The target is a transcription initiation protein from Actinomycetes, possibly a single domain of it.

Target sequence: MPKFLISFPSSAMAGLGEDLEAAAVDSHAVVLDAKRAGVWVFGGAIDESFPPVLVEEDRAVTRGTYPETANIEGGYAIIDAPTFEEALSWAARIAKACRCPQELRVFHDDPQA

Starting nanobody, numbered sequentially along the chain: DVQLVESGGGLVQPGGSLRLSCAASGFTFSDYIMSWFRQAPGKEREFIGAIGGRSGSTYYAVSEKGRFTISRDNSKNTLYLQMNSLRPEDTAVYYCAAVHLNPFRWLSDEYDYWGQGTLVTVSS

Backbone model:
């Protein structure tokens, strides 16, 4: 079954203000619906109080990112969906709940995963 | 010591109404999203709806067709569920639950606290 990545950057929710609590309620509820439907794998927001680090093979740690991933803080969800159309439907529900468009990506299908 | 205590369950005839209460203690009530769940015998626990801590924003599960109303009174640390037009299929144990309102929990299905439940029986 294909896995999909649904995400949005923290900046997409800038300016929610008073709507922040309503978005949190709606988002949490959509997760519960997705769990009930059997499509939910994982979700959460990157904790921005822990700056990213690069970890070397010897466990040396350097603060920073690859240039291409410098600005990925935000909300992330992984779902199992039988079709792209079903994943689109869930992404749209999350977009409505979070009050912002969602990026939708497909992981390579790995029958052993 | 956190407690969520449901009350107001009982026997009611089809078409009747009940109001459930959930008394909360041991945490800052207004910082938590409060939710109602139910579990009929032999079935999985079913989400009914949720209400935000300060704004009063509500969400109801798609299966609810406007028969249930969730409210809260932060001055009394109490969550309510008004159930109208009750049907035999509404027979279940009803639970309240609480989850902290913060950015790290938005896309989570976990709840921090659960009540013990109150039984609602809808029967002639």
């Amino acid at each position: 079954m294909p896995k999909f990545l649904i995400s949005f950057p923290s900046s997409a929710m800038a300016g929610l203000g008073e709507d922040l609590e309503a978005a949190a309620v709606d988002s949490h509820a959509v997760v519960l619906d997705a769990k009930r439907a059997g499509v939910w794998v994982f979700g959460g927001a990157i904790d921005e109080s822990f700056p990213p680090v690069l970890v070397e093979e010897d466990r040396a740690v350097t603060r920073g990112t690859y240039p291409e991933t410098a600005n990925i803080e935000g909300g992330y969800a992984i779902i199992d969906a039988p079709t792209f159309e079903e994943a689109l439907s869930w992404a749209a529900r999350i977009a409505k709940a979070c009050r912002c468009p969602q990026e939708l990506r497909v992981f390579h299908d790995d029958p052993q995963a | 010591d956190v407690q969520l205590v449901e009350s107001g369950g009982g026997l009611v005839q089809p078409g009747g109404s009940l109001r459930l209460s959930c008394a909360a203690s041991g945490f800052t009530f207004s910082d938590y999203i409060m939710s109602w769940f139910r579990q009929a015998p032999g079935k999985e626990r079913e989400f009914i709806g949720a209400i935000g801590g300060r704004s009063g924003s509500t969400y109801y599960a798609v299966s609810e067709k406007g028969r249930f109303t969730i409210s809260r009174d932060n001055s009394k640390n109490t969550l309510y569920l008004q159930m109208n037009s009750l049907r035999p299929e509404d027979t279940a144990v009803y639970y309240c639950a609480a989850v902290h309102l913060n950015p790290f929990r938005w896309l989570s299905d976990e709840y921090d606290y659960w009540g013990q439940g109150t039984l609602v029986t809808v029967s002639s």

All structures and effects on binding described here come from computation rather than experiment.

What does Gly52→Ile in the binder's CDR2 do? It is computed to be unfavorable, and the starting design remains the current lead. Gly52 only grazes target Glu21 and Val25, so there may be little room for a branched side chain. The candidate cannot be placed reliably on the target, which leaves that explanation tentative.

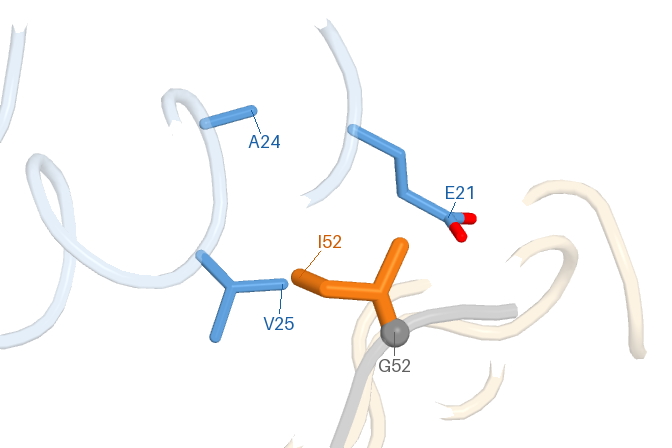
Gly52→Ile laid onto the earlier design's pose, with the old residue gray, the new one orange, and target Glu21, Ala24 and Val25 blue. Only one of the repeated predictions is pictured each time, with dashes for its possible hydrogen bonds; only those that persist from model to model count as bonds in the text.

How does Leu107→Ala in CDR3 fare? This candidate is predicted to bind more weakly and is set aside. Leu107 rests against target Val31 and the strand residues Gly43, Gly44, Gly75 and Tyr76. Alanine is probably too short to cover that surface, though its binding geometry is uncertain.

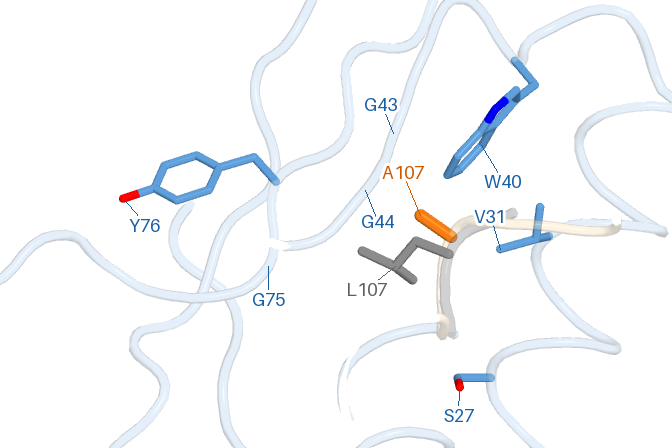
Leu107→Ala, with target Val31, Gly43, Gly44, Gly75 and Tyr76.

What follows from Gly53→Lys in CDR2? The substitution is computed to be unfavorable and is dropped. Gly53 hydrogen-bonds through its backbone to target Glu21. A side chain might disturb the loop shape behind that bond, but there is no dependable model of the lysine complex to check.

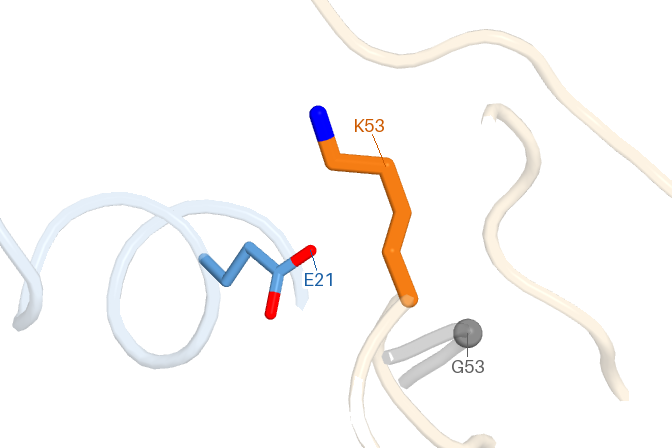
Gly53→Lys beside target Glu21.

What is the effect of Ser55→Leu in the same loop? The candidate is predicted to bind much more tightly and becomes the current lead. Leucine keeps the backbone hydrogen bond to target Glu21 and trades serine's side-chain bond for packing against that residue. Binder Gly56 and Ser57 now also hydrogen-bond to Glu21. The loop seems to settle more fully around the glutamate, outweighing a lost salt bridge between binder Glu46 and target Arg36.

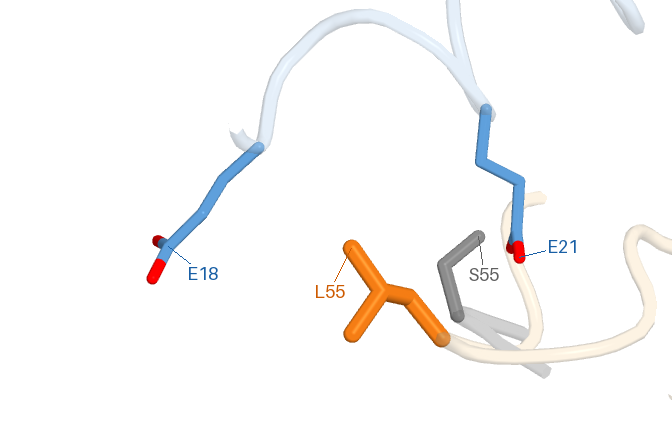
Ser55→Leu, with target Glu18 and Glu21.

What happens when Ser108→Leu and Glu110→Ser are combined in CDR3? The pair is computed to be unfavorable, and neither is kept. Both positions meet target His28 as before, but binder Arg105 loses its backbone hydrogen bond to His28 and binder Leu107 loses contact with target Gly43. This suggests a shift in the loop, which either substitution could cause.

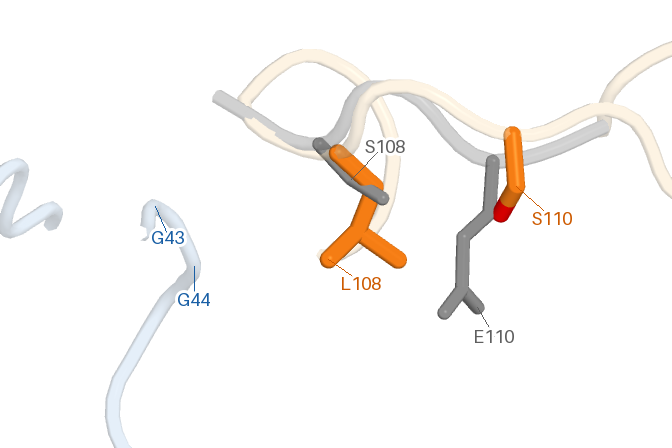
Ser108→Leu and Glu110→Ser, with target Gly43 and Gly44.

How does Leu55→Ile in CDR2 compare? Predicted binding is about the same, so leucine stays. Isoleucine preserves the packing and backbone hydrogen bond with target Glu21, suggesting that either aliphatic shape serves. Hydrogen bonds from the binder's Ser57 side chain and Arg105 backbone disappear without evident cost.

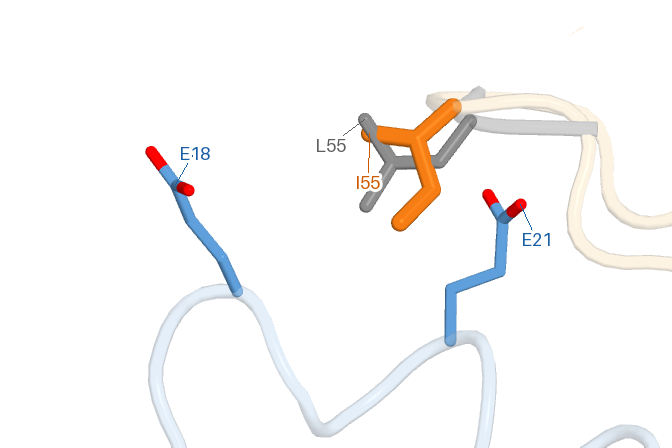
Leu55→Ile, with target Glu18 and Glu21.

What does Phe104→Tyr do in CDR3? It is computed to be neutral and is not adopted. Phenylalanine skims target Gly44, Ala45 and Ile46, while tyrosine sits more firmly on Ala45. Neither the closer contact nor the hydroxyl appears to add much.

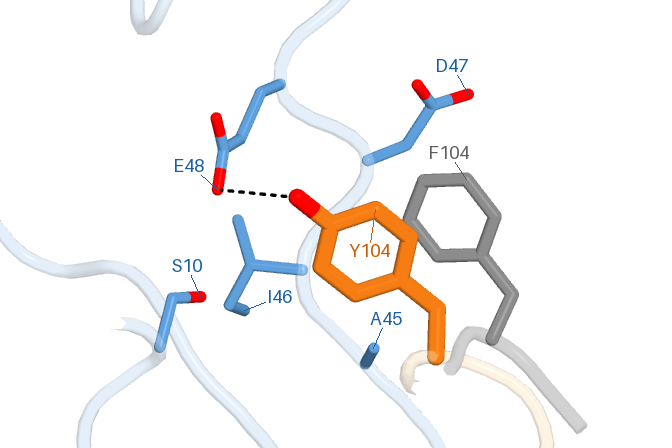
Phe104→Tyr, with target Ser10, Ala45, Ile46, Asp47 and Glu48.

What comes of pairing Tyr59→Asn in CDR2 with Arg105→Lys in CDR3? Together they are computed to be favorable, and both enter the current lead. Tyrosine lies against target Asp26 and Ala29 and hydrogen-bonds to Asp33. The smaller asparagine still touches Ala29 and hydrogen-bonds to Asp26, a natural partner for an amide. Lysine retains arginine's backbone bond to target His28.

Elsewhere, binder Phe37 gains contact with target Leu32 and binder Asp109 with target Trp40, while binder Trp106 and Tyr111 give up interactions with His28. The gain cannot be assigned to either substitution alone.

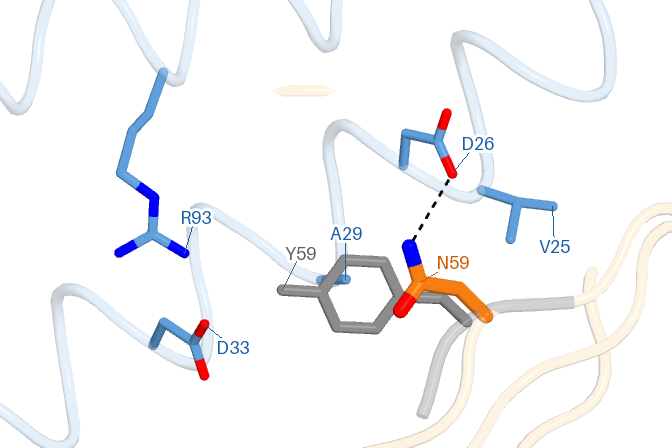
Tyr59→Asn, with target Val25, Asp26, Ala29, Asp33 and Arg93.

How does the binder respond to Arg54→Ser in CDR2? Predicted binding is essentially unchanged, and arginine is retained. Both residues reach target Glu21 through the backbone, so the positive charge seems to matter little despite the acidic neighbor.

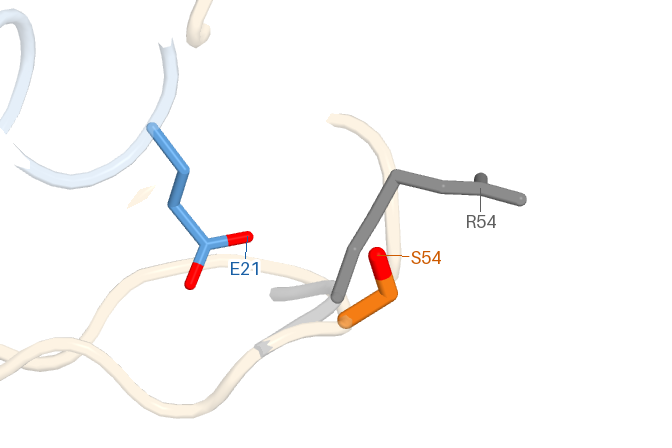
Arg54→Ser beside target Glu21.

What about Ile33→Val in CDR1 with Thr58→Ile in CDR2? The candidate is computed to be level with the current lead, which stands. The shorter valine loses target Ala24 but holds on to Val25, and either residue at binder position 58 only brushes Val25. Both changes may be tolerated, or their effects may cancel.

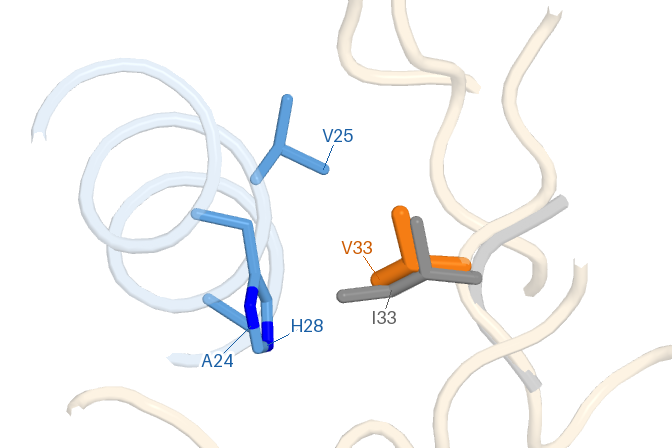
Ile33→Val, with target Ala24, Val25 and His28.

What results from Ala50→Leu in CDR2 plus Leu107→Phe in CDR3? The candidate is predicted to bind more weakly and is discarded. Where alanine hardly reaches target Val25, leucine meets Val25, His28 and Ala29. Phenylalanine keeps the partners of Leu107 and adds target Gly44, Ala77, Ile94 and Cys98. The wider contact does not explain the loss, though either larger side chain might crowd the interface.

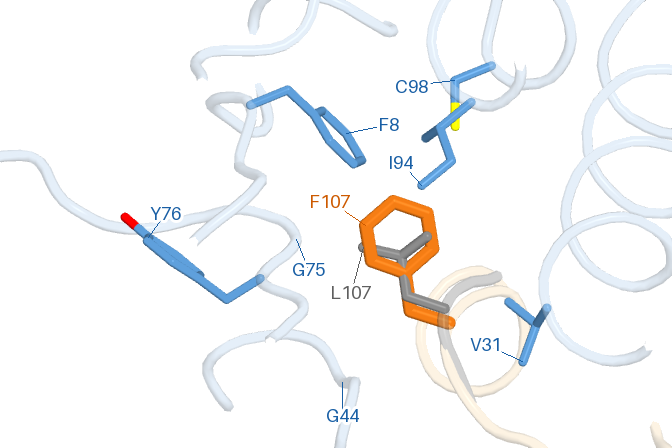
Leu107→Phe, with target Phe8, Gly44, Tyr76, Ile94 and Cys98.

How does Gly53→Leu in CDR2 turn out? It is computed to be strongly unfavorable, so glycine stays. Leucine keeps the backbone bond to target Glu21 and leans against that residue, but binder Ser57 loses its own packing and side-chain hydrogen bond there. Taken with the lysine result, this suggests that the loop needs glycine's small size or backbone freedom.

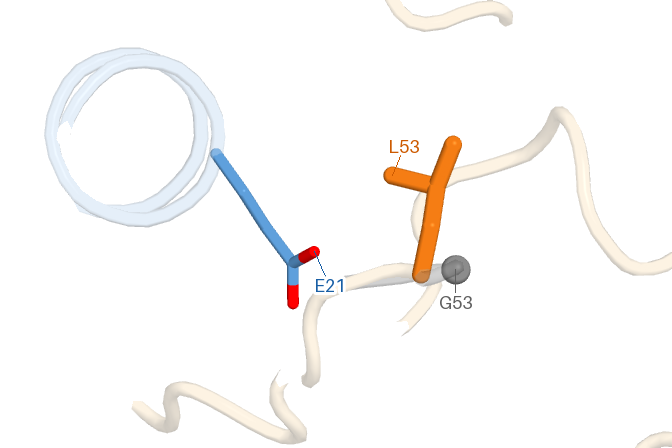
Gly53→Leu beside target Glu21.

What does Leu101→Glu in CDR3 bring? The candidate is predicted to bind more tightly and takes over as the current lead. Leucine's packing against target Glu21 and Ala24 is lost, and the new carboxylate lies near that of Glu21, where repulsion would be expected. The contacts do not account for this improvement.

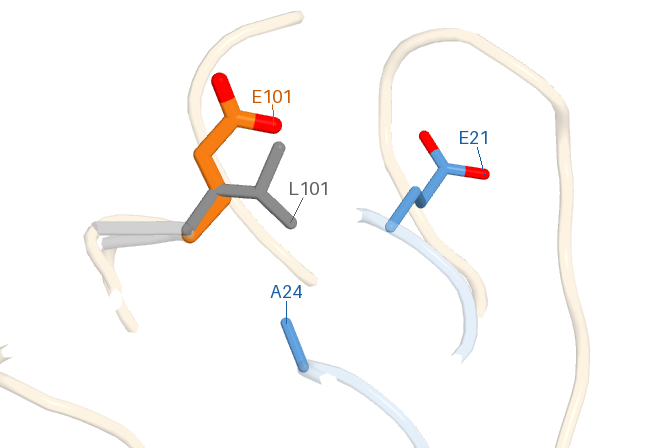
Leu101→Glu, with target Glu21 and Ala24.

What is the outcome of Lys105→Ala in CDR3? It is computed to be unfavorable, and lysine remains. The position loses its backbone hydrogen bond to target His28, although binder Trp106 and Ser108 gain backbone bonds to target Ser27 and His28, respectively. Alanine has the same backbone groups as lysine, so the long side chain may act indirectly, through the seating of the loop.

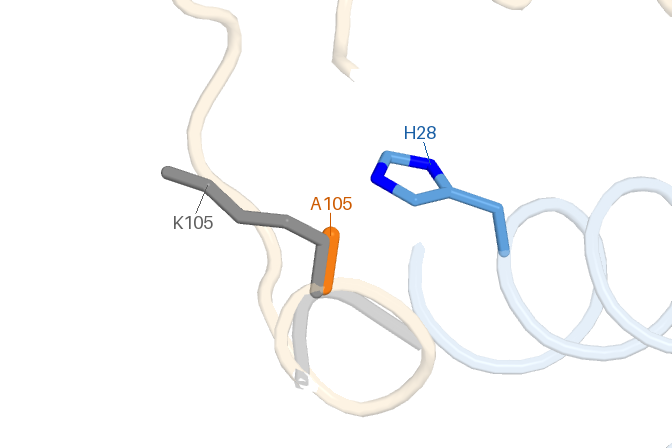
Lys105→Ala beside target His28.

How do Asn59→Tyr in CDR2 and Lys105→Ser in CDR3 perform together? Weaker binding is predicted, leaving the current lead in place. Tyrosine touches target Asp26 and Ala29 without asparagine's hydrogen bond to Asp26, while serine preserves the backbone bond to target His28. The missing bond is a plausible cause, but removing the lysine side chain could also contribute.

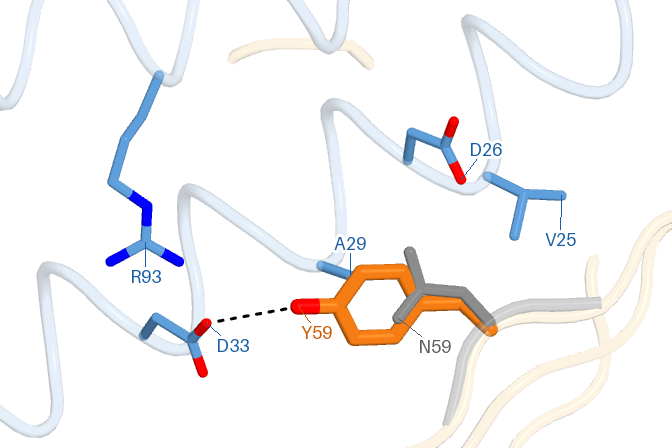
Asn59→Tyr, with target Val25, Asp26, Ala29, Asp33 and Arg93.

What happens with Ser57→Arg in CDR2 and Trp106→Phe in CDR3? The combination is computed to be unfavorable and is not carried forward. Arginine gives up serine's side-chain hydrogen bond to target Glu21 and forms a salt bridge with target Asp26, but also approaches the like charge of target Arg99. Phenylalanine reaches the same largely nonpolar target patch as tryptophan, including Met13, Leu16 and Leu20. Altered polar contacts, a smaller ring or both could be responsible.

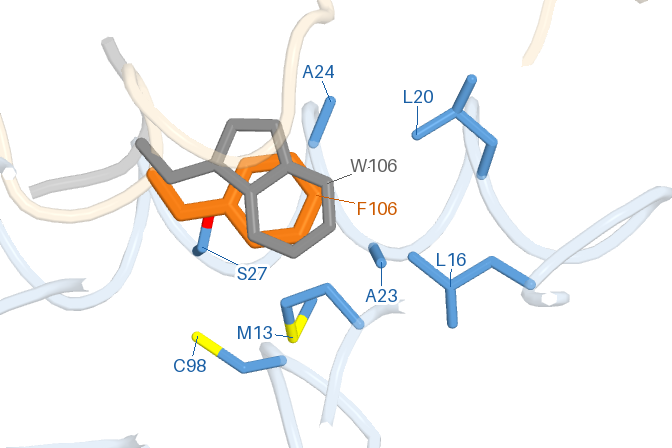
Trp106→Phe, with target Met13, Leu16, Leu20, Ala23, Ala24, Ser27 and Cys98.

Where do Asn59→Leu in CDR2 and Leu107→Met in CDR3 leave the design? It is predicted to bind far more weakly, and both are dropped. Leu59 still meets target Ala29, but its side chain cannot hydrogen-bond to Asp26. Methionine exchanges target Trp40 and Tyr76 for Gly44, Ala77 and Ile94. A nonpolar group near the aspartate may be costly, though its effect cannot be separated from the repacking.

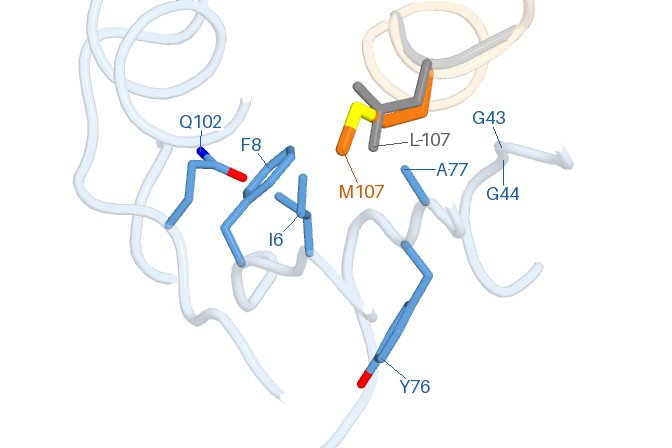
Leu107→Met, with target Phe8, Gly43, Gly44, Tyr76 and Ala77.

What does Val99→Glu do in CDR3? It is computed to be strongly unfavorable, and valine is kept. Both side chains lie against target His28, but glutamate forms no salt bridge with it. A likely penalty is the partial burial of a charge without a compensating partner.

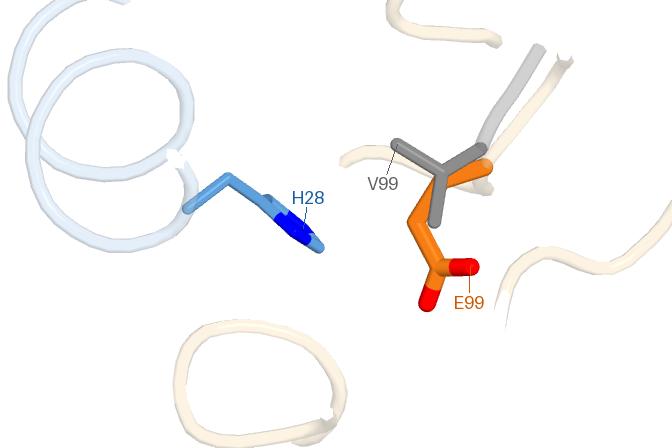
Val99→Glu beside target His28.

The best design overall carries Ser55→Leu, Tyr59→Asn, Leu101→Glu and Arg105→Lys, and is predicted to bind much more tightly than the starting nanobody.

Its sequence: DVQLVESGGGLVQPGGSLRLSCAASGFTFSDYIMSWFRQAPGKEREFIGAIGGRLGSTNYAVSEKGRFTISRDNSKNTLYLQMNSLRPEDTAVYYCAAVHENPFKWLSDEYDYWGQGTLVTVSS

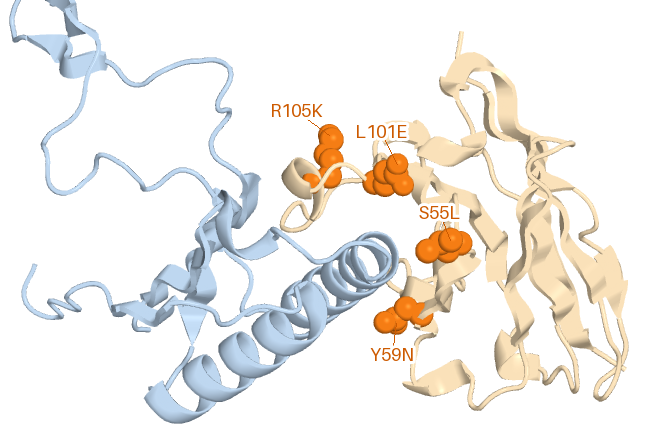
The whole final complex, with the target pale blue, the binder pale orange, and the side chains that differ from the start as orange spheres.

Against this target, the predictions favor a CDR2 whose backbone, from residue 53 to 57, hydrogen-bonds to the helical target residue Glu21. That loop does best with glycine at 52 and 53 and leucine or isoleucine at 55, while 54 accepts arginine or serine. Binder Asn59 offers an amide to target Asp26, although its support comes only from paired substitutions.

In CDR3, the favored design has a small nonpolar Val99 and a long Lys105 by target His28, Trp106 on the nonpolar patch around target Met13 and Leu20, and Leu107 against the target's strands. Glutamate is preferred to leucine at binder position 101, for reasons the contacts leave open. The predictions argue against bulky residues at binder positions 52 and 53, glutamate at 99, and alanine at 105 or 107. They also caution against enlarging side chains simply to touch more of the target.